Scientist: The binder, a helical minibinder, covers a mostly β-strand surface on a SnoaL-like domain-containing protein from Chloroflexota, with nonpolar side chains bordered by loops and charged residues.

The target is: MTVVFSGENPGLVLFKPGTDEVVAAASYWRCVYSEHGEGNALIIWTDKDTSGLGGDAPHAIYTDNPGVARLVTDRFTQHFDRFQNRGFGGMETRHARFFQDSDSRWYHRVVCNTGYTVIELTWWDVLDYQMVKREDWQLGDSTFDLATVICPCASAAITVANEPVAGEAHASTDGDKPSSSAFLAFSETWVDRG

The starting binder is: SKKEELKEEFKEFLEFLKEMFESHPGYKKNPGFDIDEFLKEYEDEFNKFLKEYVDDDEELELIFKIFKFNLINFFRFLL

The predicted pose of the binder on its target:
């Protein structure tokens, strides 16, 4: 019965080419409304063995508002398939600044400046525009209603200090509709049903 | 009522936004986007939200502004 979040949640999962092996996953949140105010959060992990980054492979929560980051991590992202059992629930947040850059449906880019490195997420080649609704969705200890505009993208990439993370997005179909491990999410609203 | 007032204002906003969007040169870049269907679904979601989830006038005004702002941001992305 309470709106807990409204904003945007672009996400991506990169796979080793020709396989289903995950090399990296990122969940970016741009909060426009929450009880903690506005802010940005990036929940990211990259595999140190397969990403090409080695020991510099990010596995962290970056944010400019710890309250927002804690909310979206604890209640949402840590329960998502590619983020379970990755230690995010107990992980302290780290400060970062965020910038966004877009050119119509050609690309969307998020820049996360941590002060010691720069992480860039880029999505491109939008496949579709889908109004997605879920009602009575049990997630963790909560039941949510969700409304969002999902834009699956054919491609995505992550760079860390200009070094590319190895891997590629997987575009597919879900029934008759385009689907992808790389997506934009606009006008996303989460309601806690209590 | 406040909820009925905001529903009517939101409908007017959607009509205005549609006219602006369809007159923009970038609109033709999205031939598979059914703006009428999309705006109808978005209006239905807003109306459902007002009916079921929010019952404080100050919060209603804030959420009304947020829904408008979010839609403008999405349309800017489309253009």
């Amino acid at each position: 019965m309470t709106v807990v979040f409204s904003g945007e949640n672009p996400g991506l999962v990169l796979f080793k080419p020709g396989t289903d092996e995950v090399v990296a996953a990122a969940s970016y949140w741009r909060c426009v409304y929450s009880e903690h105010g506005e802010g940005n959060a990036l929940i990211i992990w990259t595999d140190k063995d397969t990403s090409g980054l080695g020991g510099d492979a990010p596995h962290a929560i970056y944010t400019d508002n710890p309250g927002v980051a804690r909310l979206v991590t604890d209640r949402f992202t840590q329960h998502f398939d590619r983020f379970q059992n990755r230690g995010f629930g107990g992980m302290e947040t780290r400060h970062a600044r965020f910038f966004q850059d877009s050119d119509s449906r050609w690309y969307h880019r998020v820049v996360c400046n941590t002060g010691y490195t720069v992480i860039e997420l880029t999505w491109w080649d939008v496949l579709d525009y889908q109004m997605v609704k879920r009602e009575d969705w049990q997630l963790g200890d909560s039941t949510f209603d969700l409304a969002t505009v999902i834009c699956p993208c054919a491609s995505a990439a992550i760079t860390v200090a200009n070094e590319p993370v190895a891997g590629e997005a997987h575009a597919s179909t879900d029934g008759d509709k385009p689907s992808s491990s790389a997506f934009l999410a606009f006008s996303e609203t989460w309601v806690d049903r209590g | 009522s406040k909820k009925e007032e905001l529903k009517e204002e939101f409908k007017e906003f959607l009509e205005f936004l549609k006219e602006m969007f369809e007159s923009h040169p970038g609109y033709k870049k999205n031939p598979g986007f059914d703006i009428d269907e999309f705006l109808k679904e978005y209006e239905d979601e807003f109306n459902k939200f007002l009916k079921e989830y929010v019952d404080d006038d100050e919060e209603l005004e804030l959420i009304f502004k947020i829904f408008k702002f979010n839609l403008i941001n999405f349309f800017r992305f489309l253009l």

Colleague: Every structure and effect here is computed, with outcomes resting on how a prediction rates the interface rather than on measurement.

Scientist: Is the Leu62→Phe variant better, worse or the same as the starting binder?

Colleague: The same, by prediction. Both side chains rest against the target's Tyr33 from helix 3, so the larger ring finds no new partner. The starting design remains the running best.

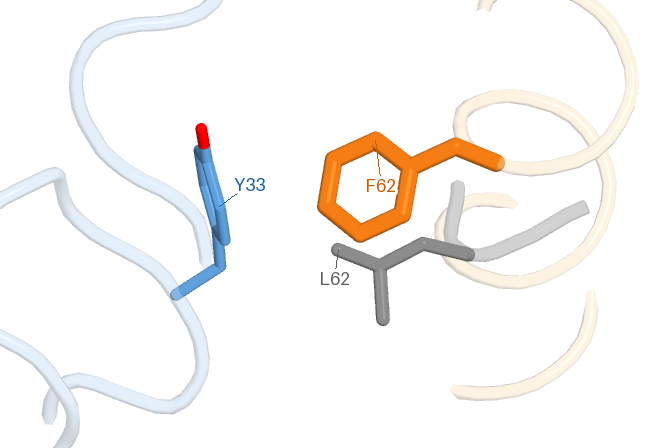
Leu62→Phe beside the target's Tyr33, with the old side chain gray, the new one orange and target residues blue. The close-ups each come from a single predicted structure, whose polar contacts are dashed; the text counts only contacts that most of the models share.

Scientist: Does Lys48→Arg with Leu78→Lys impair binding?

Colleague: Yes, predicted binding is impaired, and the model cannot place the variant reliably. Binder Lys48 forms a salt bridge with the target's Glu135, which arginine could preserve. Binder Leu78 lies against the target's Tyr129, where a charge may be unwelcome, though this pair cannot separate the effects.

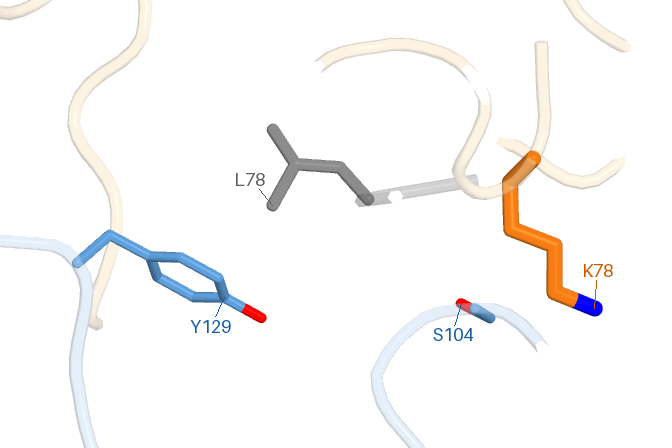
Leu78→Lys, laid onto the earlier pose, near the target's Ser104 and Tyr129.

Scientist: Is Phe33→Tyr with Lys48→Arg worth synthesizing for tighter binding?

Colleague: Probably not; predicted binding looks unchanged. The loop tyrosine keeps the target's Tyr129 and adds Asp128, while binder Asn30 loses its hydrogen bond to Tyr129. Arg48 still pairs with the target's Glu135, which points toward Leu78→Lys as the earlier problem.

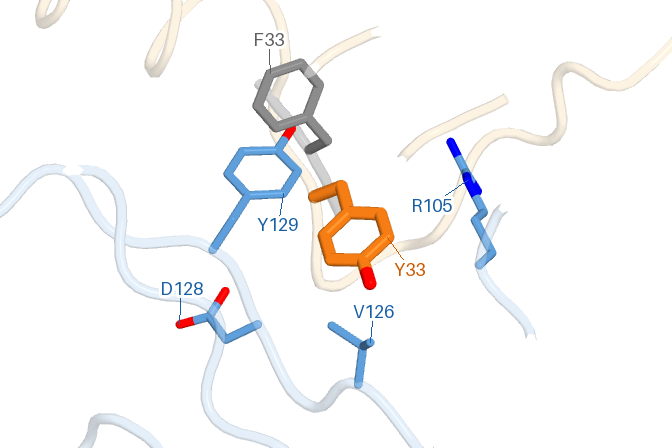
Phe33→Tyr with the target's Arg105, Val126, Asp128 and Tyr129.

Scientist: How would Glu45→Ala change the interaction?

Colleague: It likely wouldn't. This helix 2 position trades the target's Ala147 for Lys133, and binder Phe49 picks up Ala147. The glutamate seems dispensable.

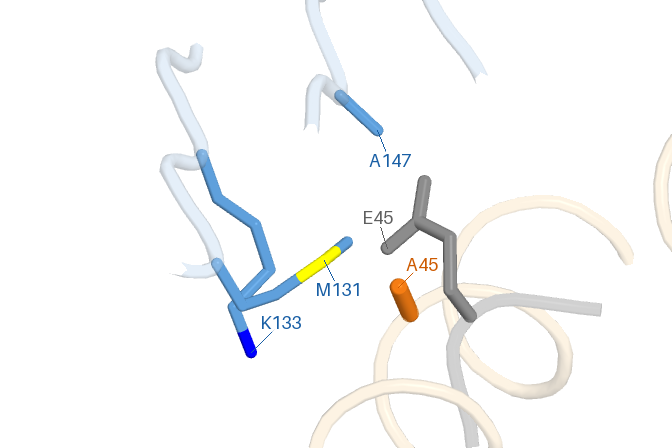
Glu45→Ala near the target's Met131, Lys133 and Ala147.

Scientist: Where does Lys29→Asp with Phe77→Leu and Leu78→Phe stand against the running best?

Colleague: It is predicted to be worse, with no dependable bound arrangement. Binder Lys29 only grazes the target, but Phe77 nestles among the target's Ser104, Val126, Leu184 and Phe186, and Leu78 meets Tyr129. Swapping ring and branched chain may spoil that fit, though no single mutation can be blamed.

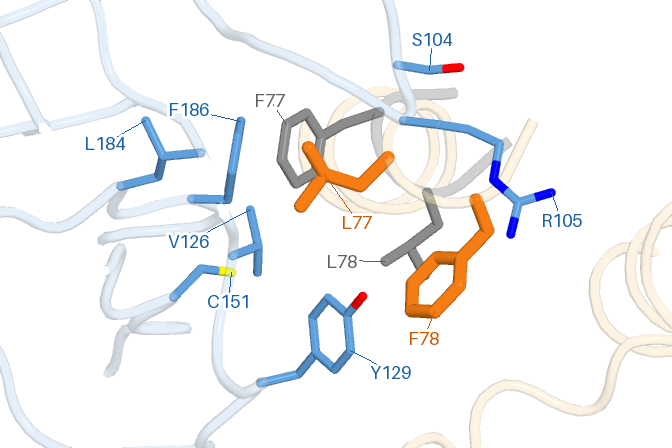
Phe77→Leu and Leu78→Phe amid target residues including Val126, Tyr129, Leu184 and Phe186.

Scientist: Does Asn30→Tyr hurt binding?

Colleague: No, modelled binding is left intact. This loop residue exchanges a hydrogen bond to the target's Tyr129 for one to Ser104, apparently an even trade.

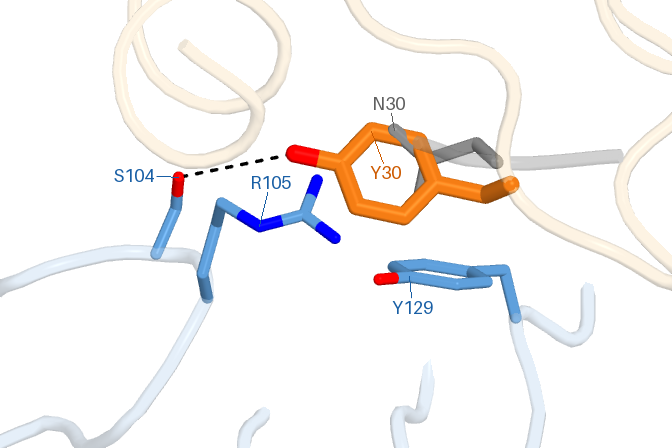
Asn30→Tyr with the target's Ser104, Arg105 and Tyr129.

Scientist: Would Asn30→Leu be worth making?

Colleague: Yes, likely worth it: the predicted gain is large, and it becomes the running best. Leucine gives up the hydrogen bond to the target's Tyr129 and leans on Arg105. Since asparagine and tyrosine fare alike, the site may prefer a compact, wholly nonpolar side chain, though the contacts hardly explain so large a gain.

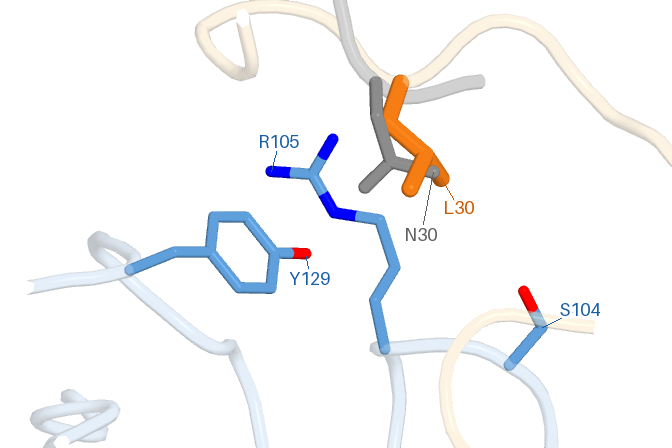
Asn30→Leu with the target's Ser104, Arg105 and Tyr129.

Scientist: What would Asp55→Phe with Asn73→Arg do to the interaction?

Colleague: They are expected to strengthen it, and both carry forward. On helix 3, Asn73 hardly reaches the target's Glu8, whereas arginine forms a salt bridge with it, despite the target's positive Arg30 nearby. Loop position 55 has no persistent contact before or after. The salt bridge is a plausible cause, but it isn't isolated.

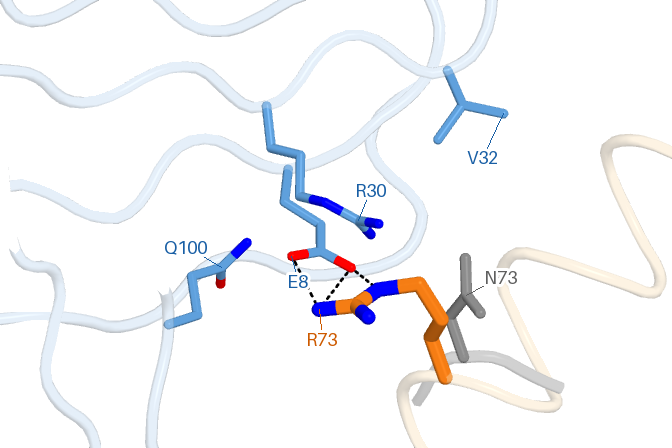
Asn73→Arg among the target's Glu8, Arg30, Val32 and Gln100.

Scientist: Is Lys29→Pro better, worse or the same?

Colleague: Better in the prediction, making it the running best. The lysine has no lasting contact, and proline only brushes the target's Tyr129. However, neighboring binder Leu30 gains the target's Val126 and Asp128, plus a backbone hydrogen bond to Tyr129. Proline restricts the backbone, so it may hold the loop in a useful shape.

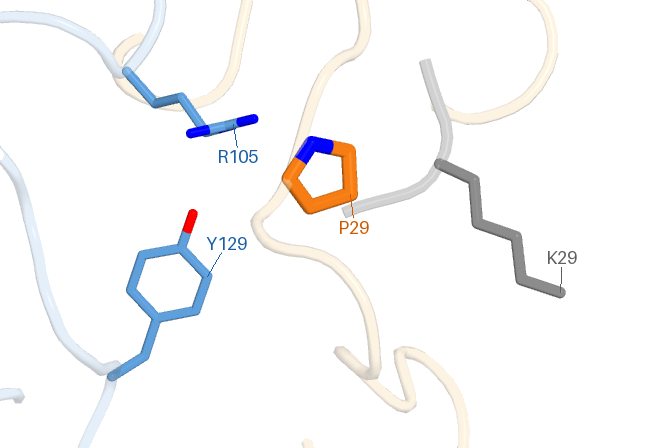
Lys29→Pro, with the old binder laid onto the new pose, near the target's Arg105 and Tyr129.

Scientist: Do Glu45→Thr, Ile66→Leu and Asn70→Arg together impair binding?

Colleague: No, they improve predicted binding, and all are kept. On helix 3, Asn70 hydrogen-bonds to the target's Ser6 and Ser187. Arginine instead forms a salt bridge with Glu8, hydrogen-bonds to the Phe186 backbone and lies along Gly7, Val32 and Ser187. Binder Leu66 retains the target's Tyr33 and adds Ser6, while Thr45 still touches the target's Lys133 without the glutamate's salt bridge. Arginine's reach and charge seem well suited, but the credit belongs to the set.

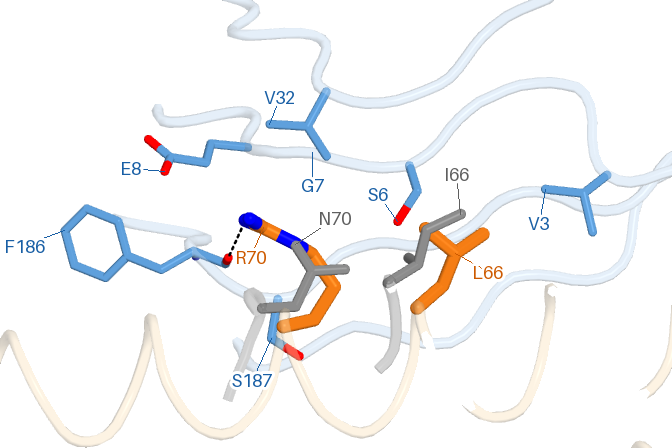
Asn70→Arg and Ile66→Leu with target residues including Ser6, Glu8, Val32, Phe186 and Ser187.

Scientist: Is Leu79→Val worth synthesizing?

Colleague: Probably not; computed binding is about the same. Either residue at the binder's C-terminus just skims the target's Ser104, so shortening it seems to cost little.

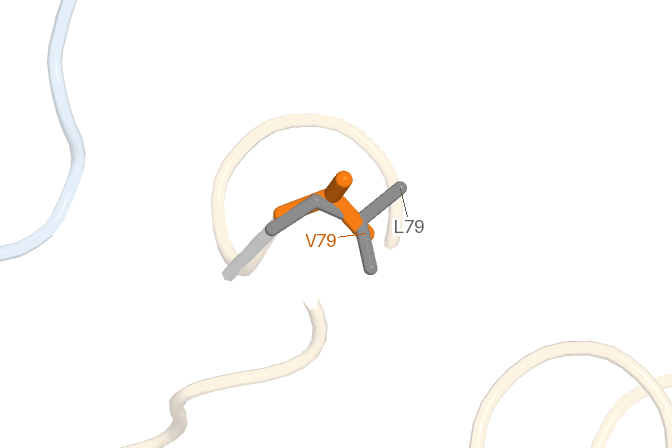
Leu79→Val, with no target residue close enough to be drawn.

Scientist: How would Phe38→Leu affect the interaction?

Colleague: It is predicted to weaken it greatly, leaving the binding geometry uncertain. From helix 2, Phe38 presses on the target's Met131 and Val149. Leucine is also nonpolar, so the ring's size and flat shape probably matter, either for covering that patch or for supporting the binder's fold.

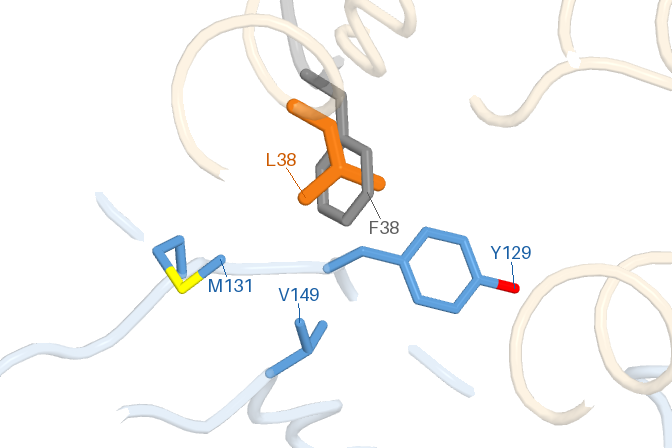
Phe38→Leu by the target's Tyr129, Met131 and Val149.

Scientist: How does His24→Ala compare with the running best?

Colleague: About the same, as modelled. Neither residue at this loop position keeps in contact with the target, so there is little to lose.

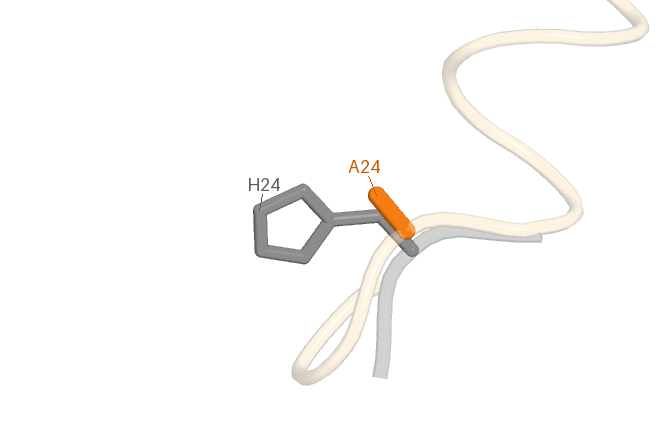
His24→Ala, with no target residue near enough to show.

Scientist: Does combining Glu41→Asp, Lys51→Asp and Glu52→Lys on helix 2 weaken binding?

Colleague: No, predicted binding holds steady. Position 41 still touches the target's Met131, and position 51 stays clear. Binder Glu52 sits near the target's like-charged Glu135 and Asp145; lysine forms salt bridges with these and Asp136, but approaches the target's positive Arg193. The effects may cancel.

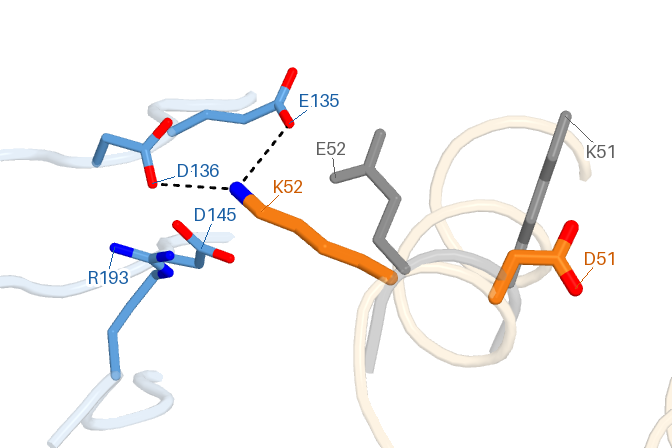
Glu52→Lys and Lys51→Asp near the target's Glu135, Asp136, Asp145 and Arg193.

Scientist: Would you synthesize Leu17→Gln with Ser23→Asn and Glu52→Lys?

Colleague: No, it is predicted to bind worse. Lys52 makes the same salt bridges, and neither helix 1 position engages the target before or after. Yet binder Tyr42 loses its hydrogen bond to the target's Ser187, and binder Phe74 loses the target's Cys151. A polar replacement for Leu17 might loosen the binder's core, but that is conjecture.

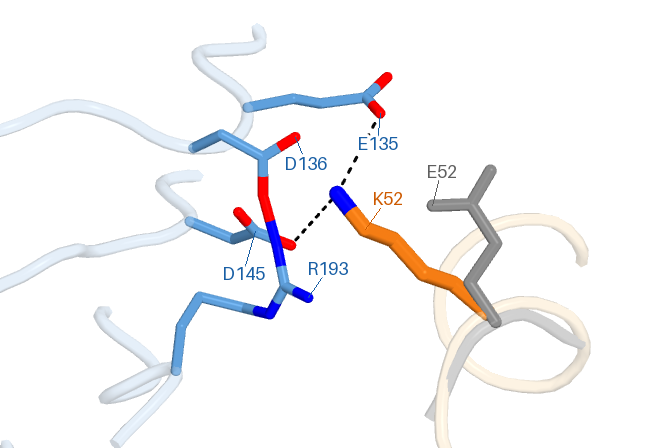
Glu52→Lys with the target's Glu135, Asp136, Asp145 and Arg193.

Scientist: How would Glu52→Lys alone change things?

Colleague: It likely wouldn't change binding. The salt bridges to the target's acidic cluster return, as does the like charge of Arg193, and binder Tyr42 again loses its hydrogen bond. This suggests the previous decline involves the helix 1 mutations, and that added salt bridges need not help.

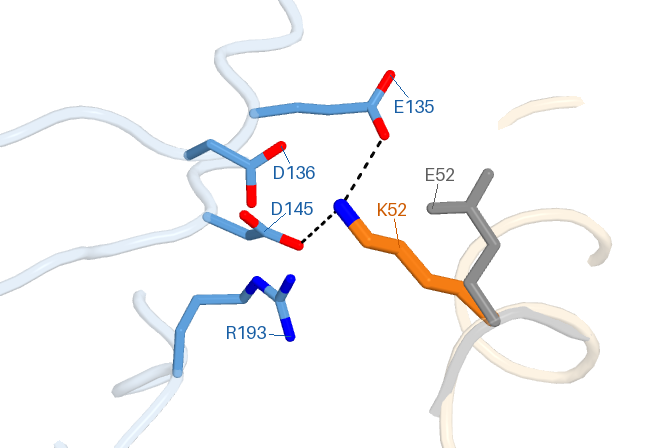
Glu52→Lys alone beside the target's Glu135, Asp136, Asp145 and Arg193.

Scientist: Which design is best overall?

Colleague: The one carrying Lys29→Pro, Asn30→Leu, Glu45→Thr, Asp55→Phe, Ile66→Leu, Asn70→Arg and Asn73→Arg. It is predicted to bind far better than the start, with a confidently modelled interface.

Its sequence is: SKKEELKEEFKEFLEFLKEMFESHPGYKPLPGFDIDEFLKEYEDTFNKFLKEYVFDDEELELIFKLFKFRLIRFFRFLL

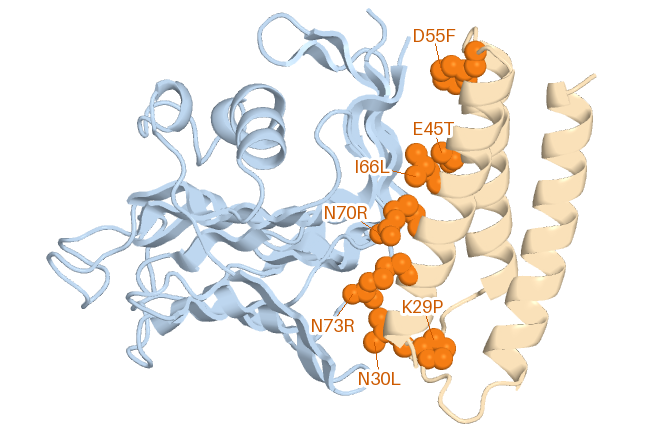
The final complex, with the target pale blue, the binder pale orange and side chains that differ from the start as orange spheres.

Scientist: So what does this target want from a binder?

Colleague: The predictions favor nonpolar coverage of the strands: binder Phe38 and Tyr42 on the target's Met131 and Val149, Phe49 on Ala147 and Val191, Phe74 on Val149 and Cys151, and Phe77 on Val126, Leu184 and Phe186. Around the target's Tyr129, they favor binder Leu30 preceded by proline, an aromatic ring at 33 and leucine at 78. Binder arginines at 70 and 73 suit the target's Glu8, though each arrives with other mutations.

They argue against shrinking binder Phe38 to leucine and, less certainly, against charging position 78, swapping the residues at 77 and 78, or making Leu17 polar. Extra bulk at binder position 62 and charge reversal at 52 bring no predicted benefit.